The target was a nonstructural protein from Microviridae sp.

Target sequence: MQKVICSVRDITANVYSNPFTSQNVQTAMRDFAHACRDEASQLFKNPEDFQLFQLGTFDDDLGVIVGSEPKLVANATQFSLSKGE

Starting antibody Fv, with heavy (HC) and light (LC) chains each numbered sequentially: VH: DVQLQESGPSLVKPSQTLSLTCSVTGDSISNSLWSWIRKFPGNRLEYMGYVFDEEFLRYNPSLKSRISITRDTSKNQYYLDLNSVTTEDTATYYCANSNFEYWGQGTLVTVSA VL: DIVLTQSPATLSVTPGNSVSLSCRASQSLRLNLHWYQQKSHESPRLLIKYANQRNSGIPSRFRGRGRGTRFRLSINSVETEDFGMYFCQQISKLPYTFGGGTKLEIK

Backbone model:
């Protein structure tokens, strides 16, 4: 099965998190969106600093990683709640 | 290689619902957020909102009671519905992806009796 | 809503000269600002993302600078194809908002 490899970028620190796999981009985006609404997370506290990127794919049958140029998937500000929402 | 194209009527009467379709090729719409933006006469741009899915979608508060953005993943399309239009809704309507790298050509919608 | 004020409204320039366009925000955006070019009868073209990153395929004569509340777009050695409208957009807080634009025209 081919999975996606993702990372969360801190724009201000210019650093990517340890990469993680997800079943597909849609699942990675949904998990990221929920994290942006978790009051304990840095994504909730400082959404202007964080982006979700796809870095490549992982085939778990073959054990093969294929990297790509980082592709911006979503910004944390897109999922943050405005005051009064 | 991602392409977006708006389609729908170019003329809508006041009080009716403006309905537009954005057709996407070159990627699945499940892989991004999809936005609607409009440009009024006089070069004023307005962000209308986005859809990701039924849980994650956001509308400009100025349009909140009138706007709906939906998607159909089987057709790889997403939609704008704007209710109760007036002549002040006359604009060129654009669809765009989440990071605004890809835009449709735009479609001019005129609201007139 | 975050207000973006672009200046000047119109900028006349002879091809070959350099120009700088200003975008000022009503509150800090950090780096969350995009720049667009729009020519007549075309859709917006993303030039600069996140204040200072050129989008793919954008010529190096376009350069973005700034952070916080003050941003600039520079065009070195303006070419005839550069004439048109330029917009800034904040992507710091929903709803995203745009500036009123700067028209770049031939002198």

All structures and binding effects here were computed, and would need confirming by experiment.

## Step 1: HC D27E

The HC D27E variant was set against the starting design, and its predicted binding was indistinguishable. In CDR-H1, aspartate had formed a salt bridge with target K71, which the longer glutamate only grazed. That bridge therefore seemed to contribute little. The starting design remained the running best.

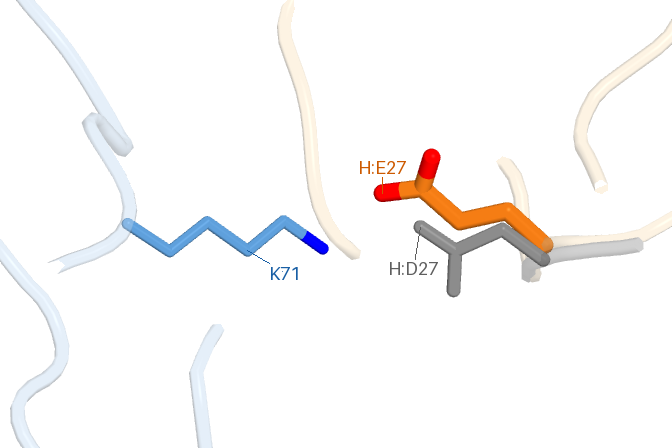
HC D27E beside target K71, with the old side chain gray, the new one orange and the target blue. Each close-up shows one of several predicted models, with close polar atoms joined by dashes; some don't hold up in repeat predictions, and the text doesn't count them.

## Step 2: HC D53Y and LC N32M

Relative to the running best, HC D53Y with LC N32M was predicted to bind far worse. HC D53 in CDR-H2 had formed a salt bridge with target R30, and LC N32 in CDR-L1 had hydrogen-bonded to the backbone of target E48. Losing either polar contact could have hurt, but the variant could not be placed reliably and was dropped.

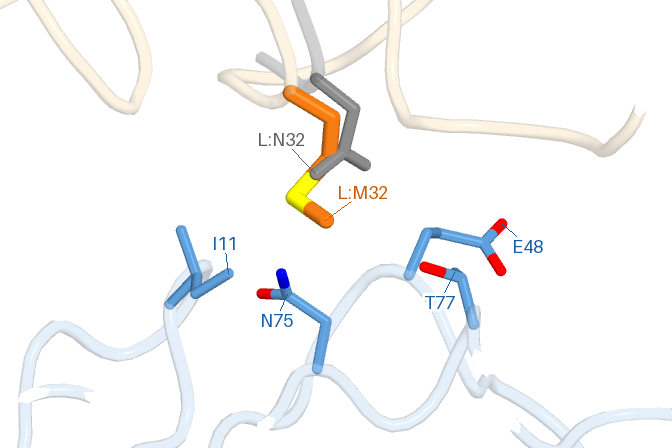
LC N32M with target I11, E48, N75 and T77.

## Step 3: LC R30W

What LC R30W produced was weaker predicted binding. This CDR-L1 arginine had paired with target D49, whereas tryptophan lay against target T12. The new packing apparently did not repay the lost salt bridge, so arginine stayed.

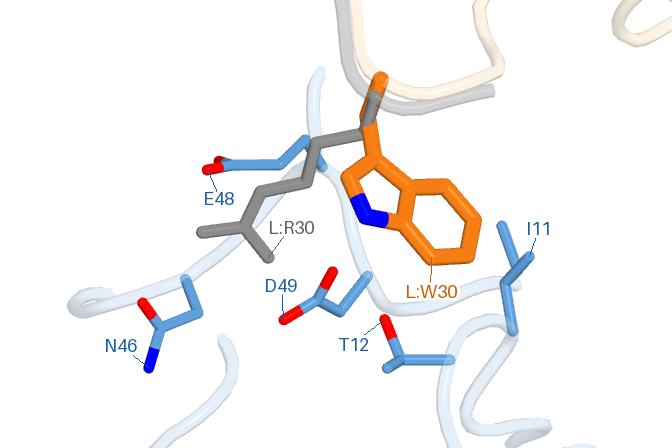
LC R30W near target T12, E48 and D49.

## Step 4: HC S30L, F52E and E55T

Set against the running best, the variant with HC S30L, F52E and E55T was predicted to bind far less well and was discarded. HC S30 had rested on target Q26, HC E55 had skimmed target H34 and R37, and HC F52 in CDR-H2 had nestled among target Q26, M29, R30 and F79. No dependable pose emerged. Putting a carboxylate into that partly hydrophobic site was a plausible cause, though it was not tested alone.

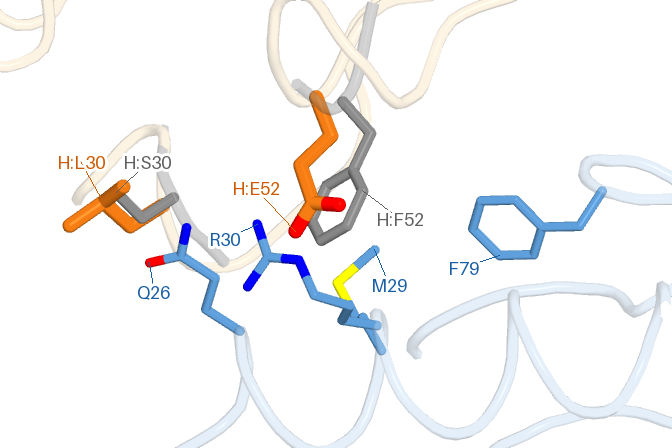
HC F52E and S30L, overlaid on the earlier pose, with target Q26, M29, R30 and F79.

## Step 5: HC S30T, HC S32G and LC Y96F

Relative to the running best, the combination of HC S30T, HC S32G and LC Y96F was predicted to bind better, and all three were carried forward. In CDR-H1, threonine kept serine's contact with target Q26, and glycine remained marginal to target M29.

In CDR-L3, phenylalanine packed against target T77 and Q78, which tyrosine had hardly reached, so removing the hydroxyl may have let the ring settle closer. Elsewhere, LC R30 and N32 gained packing with target D49 and E48 respectively, while LC L94 lost its packing with target Q78. No single substitution could be credited.

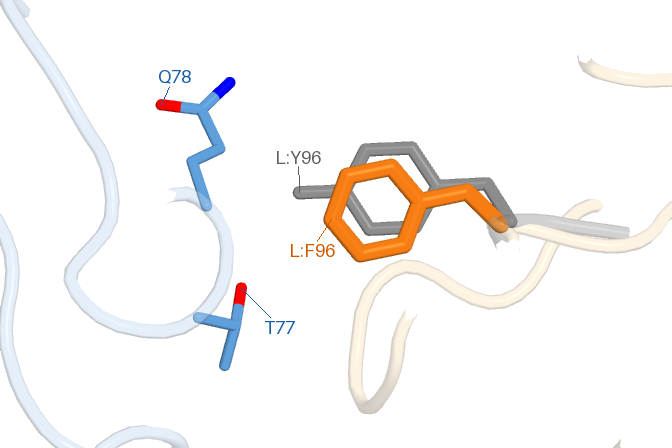
LC Y96F with target T77 and Q78.

## Step 6: HC L33K and F56L

What HC L33K and F56L produced was much weaker predicted binding, and neither was kept. HC L33 in CDR-H1 had touched target M29, Q78 and F79, while HC F56 in CDR-H2 had covered target A33, H34, R37 and F79. The new pose was uncertain, but a charge or a smaller side chain could each have spoiled the packing around target F79.

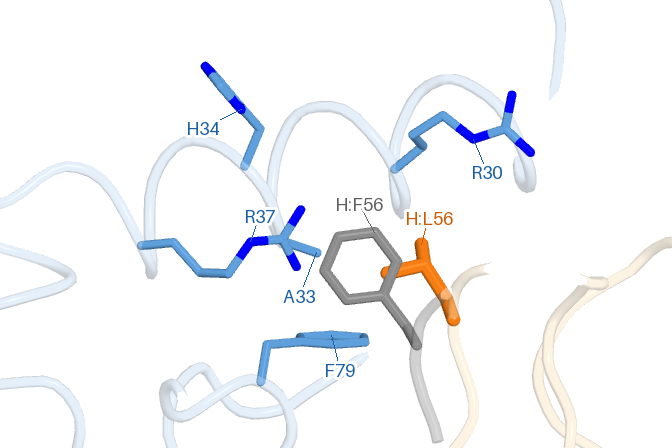
HC F56L with target A33, H34, R37 and F79.

## Step 7: HC N99L and LC I91L

The variant with HC N99L and LC I91L was set against the running best, and its computed binding was superior, so both were retained. In CDR-H3, asparagine had by then only brushed target L72, whereas leucine packed against target L72 and V73. In CDR-L3, LC L91 preserved a backbone hydrogen bond to target T77, while elsewhere LC Y50 lost packing with target Q51. Matching a hydrophobic side chain to a hydrophobic strand offered a likely explanation, although the substitutions were not separated.

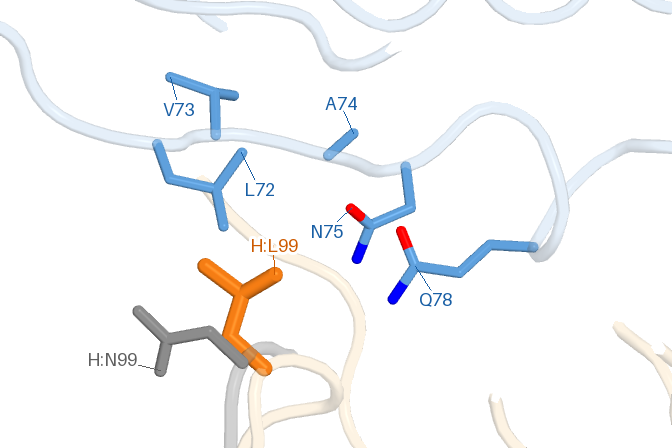
HC N99L near target L72, V73 and Q78.

## Step 8: LC N32Y

Relative to the running best, LC N32Y was predicted to bind more tightly, and it was adopted. Like asparagine, tyrosine packed against target E48 and hydrogen-bonded to its backbone, but it also reached target N75. The larger side chain seemed to add surface without sacrificing the polar contact. LC R30 also gained a hydrogen bond to target T12, while packing was lost between LC L31 and target I11 and between LC F96 and target T77.

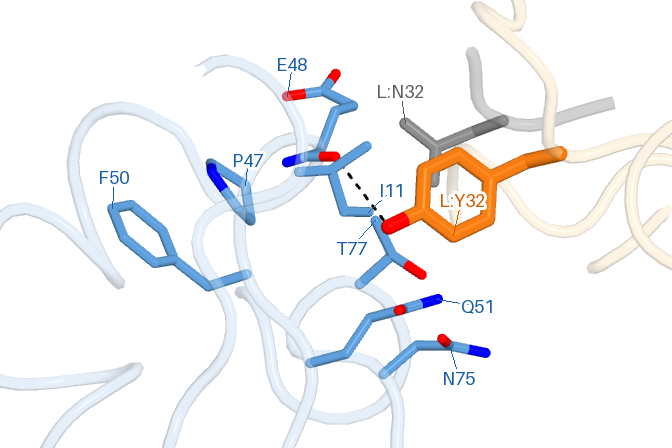
LC N32Y near target I11, E48, N75 and T77.

## Step 9: HC L33I

What HC L33I produced was essentially unaltered predicted binding, so leucine stayed. Isoleucine kept the contacts with target Q78 and F79 and added target M29. Either aliphatic shape appeared to suit this patch, and the extra contact brought no evident benefit.

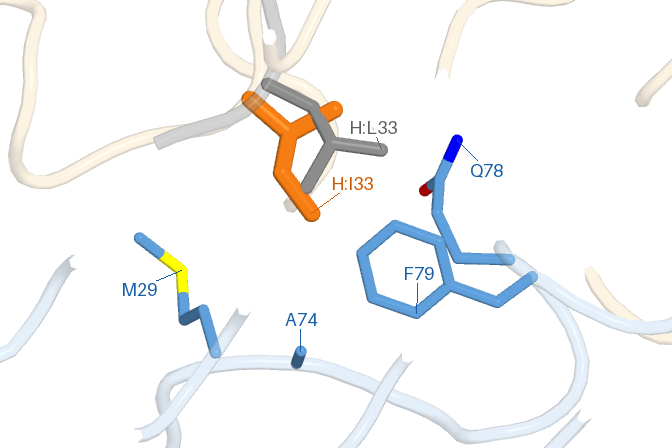
HC L33I with target M29, A74, Q78 and F79.

## Step 10: HC F56E, LC R30K and LC Y50L

Set against the running best, the variant with HC F56E, LC R30K and LC Y50L showed inferior predicted binding and was set aside. Glutamate formed a salt bridge with target R37 and still met target F79, but gave up the ring's packing against target A33 and H34. Lysine reproduced arginine's contacts, and LC L31 regained target I11.

In CDR-L2, LC Y50 had packed against target L72 and N75 and hydrogen-bonded to the latter, whereas leucine scarcely reached target Q51 and L72. The new contacts apparently could not make up for the two lost rings.

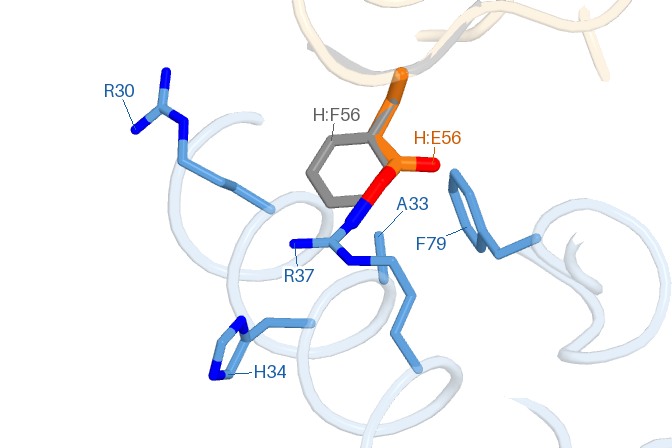
HC F56E with target A33, H34, R37 and F79.

## Step 11: HC Y50V and L99R

Relative to the running best, HC Y50V with L99R was computed to bind far worse, and the pair was rejected. HC Y50 in CDR-H2 had hydrogen-bonded to the backbone of target Q78, while valine made no lasting contact. Arginine still lay against target L72 and added hydrogen bonds to the backbones of target L72 and V73. Losing the tyrosine, or placing a charge beside a hydrophobic strand, may have outweighed those bonds.

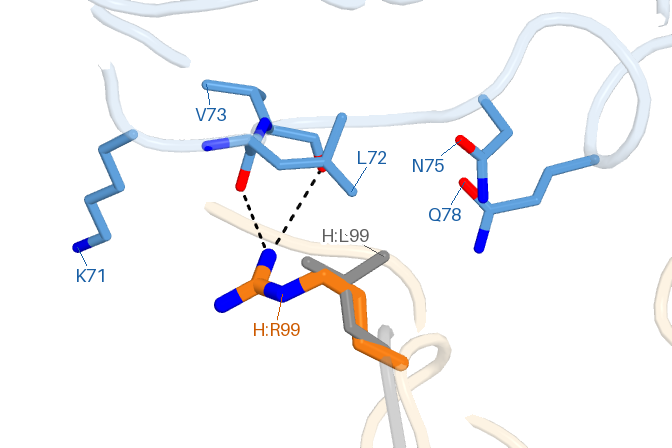
HC L99R near target K71, L72 and V73.

## Step 12: HC F52W

What HC F52W produced was much weaker modelled binding, so phenylalanine stayed. It had fitted against target M29, R30 and F79, whereas tryptophan met target R30 and H34, and HC T30 lost its contact with target Q26. The indole was probably too bulky for the same seat.

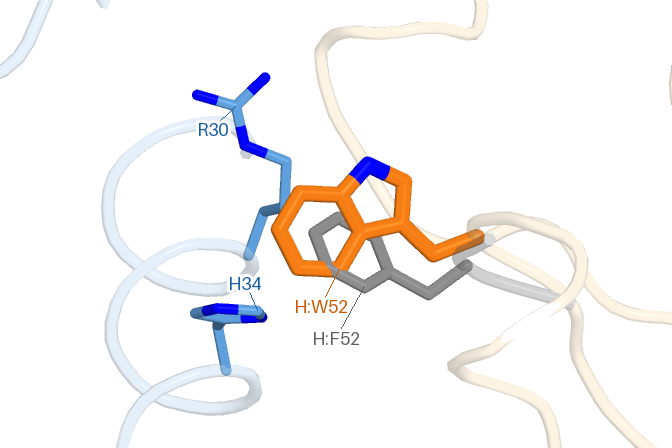
HC F52W with target R30 and H34, the old binder overlaid on the new pose.

## Step 13: HC G32W and LC L91R

The variant with HC G32W and LC L91R was set against the running best, and its predicted binding was far inferior, so neither was kept. Glycine had lightly touched target M29, and tryptophan leaned on target K71. Arginine retained leucine's backbone hydrogen bond to target T77. These contacts did not explain the decline.

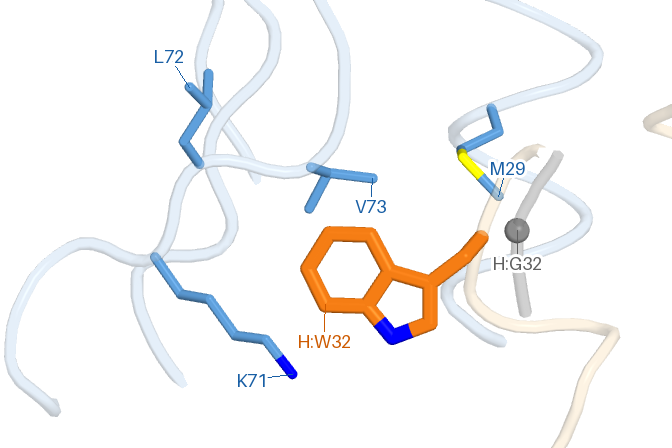
HC G32W with target M29, K71, L72 and V73.

## Step 14: HC F56Y and LC F96Y

Relative to the running best, HC F56Y with LC F96Y was predicted to bind far worse, and both phenylalanines stayed. HC Y56 kept the old packing and added a hydrogen bond to target H34. LC Y96, however, drew back from target Q78, and LC L91 lost its backbone hydrogen bond to target T77. Together with step 5, this suggested that a hydroxyl fitted poorly at LC 96, though neither step isolated it.

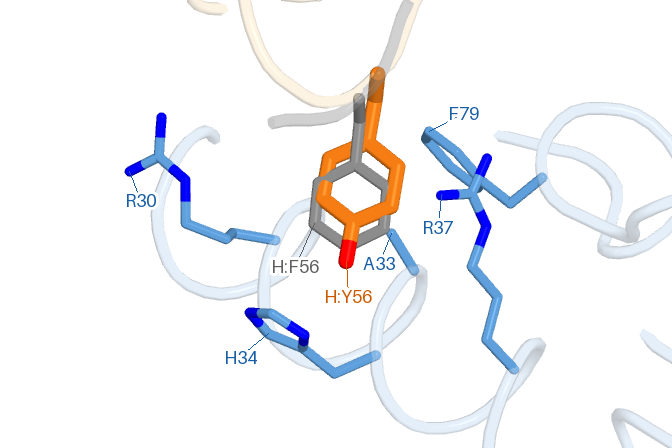
HC F56Y with target A33, H34, R37 and F79.

## Step 15: HC F52I and LC Y32S

What HC F52I and LC Y32S produced was much weaker predicted binding, and both were discarded. Isoleucine held on to target F79 but no longer packed against target M29 or R30. Serine hydrogen-bonded to target N75 but lost tyrosine's packing and its bond to target E48.

The pose shifted, giving the HC new hydrogen bonds to target Q26, R30 and H34, while HC T30 lost packing with target Q26 and HC L33 and S98 lost their contacts with target Q78. The smaller side chains presumably left the original fit poorly supported.

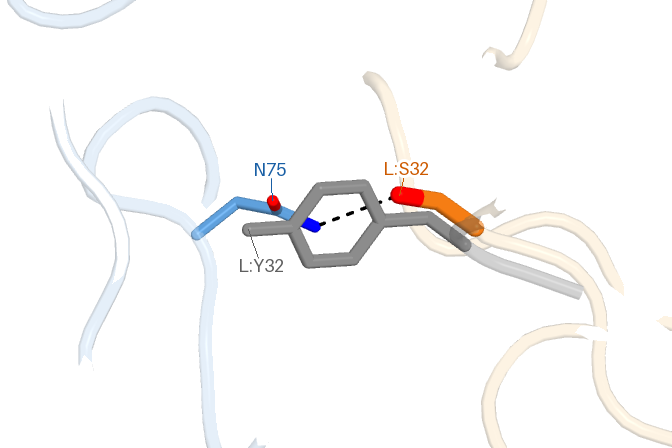
LC Y32S with target N75, the old binder overlaid on the new pose.

## The overall best design

The best design came from step 8 and was predicted to bind far better than the start, with a confidently modelled interface. It carried HC S30T, S32G and N99L, and LC N32Y, I91L and Y96F.

Its sequence: VH: DVQLQESGPSLVKPSQTLSLTCSVTGDSITNGLWSWIRKFPGNRLEYMGYVFDEEFLRYNPSLKSRISITRDTSKNQYYLDLNSVTTEDTATYYCANSLFEYWGQGTLVTVSA VL: DIVLTQSPATLSVTPGNSVSLSCRASQSLRLYLHWYQQKSHESPRLLIKYANQRNSGIPSRFRGRGRGTRFRLSINSVETEDFGMYFCQQLSKLPFTFGGGTKLEIK

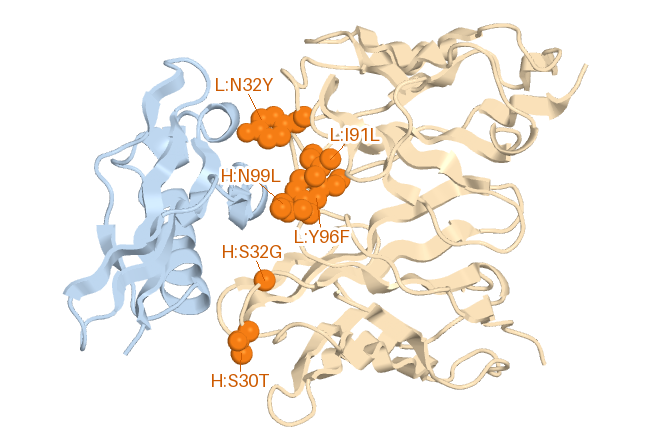
The whole final complex, with the target pale blue, the binder pale orange and side chains differing from the start as orange spheres.

## What the predictions favored

Around target F79 and the neighboring helix, the predictions favored phenylalanines at HC 52 and 56 and leucine or isoleucine at HC 33. Target T77 and Q78 were held by hydrogen bonds from HC Y50 and the backbones of HC S98 and LC L91, with LC F96 packed alongside. The best design met target L72 with leucine at HC 99, target E48 and N75 with tyrosines at LC 32 and 50, and target D49 with a positive charge at LC 30.

The predictions disfavored tryptophan at HC 52 or LC 30. They also went against combinations that removed interface rings, put charges at HC 33, 52, 56 or 99 or LC 91, or restored the hydroxyl at LC 96. Overall, they favored closely fitted hydrophobic and aromatic side chains that preserved the hydrogen bonds to the target's backbone.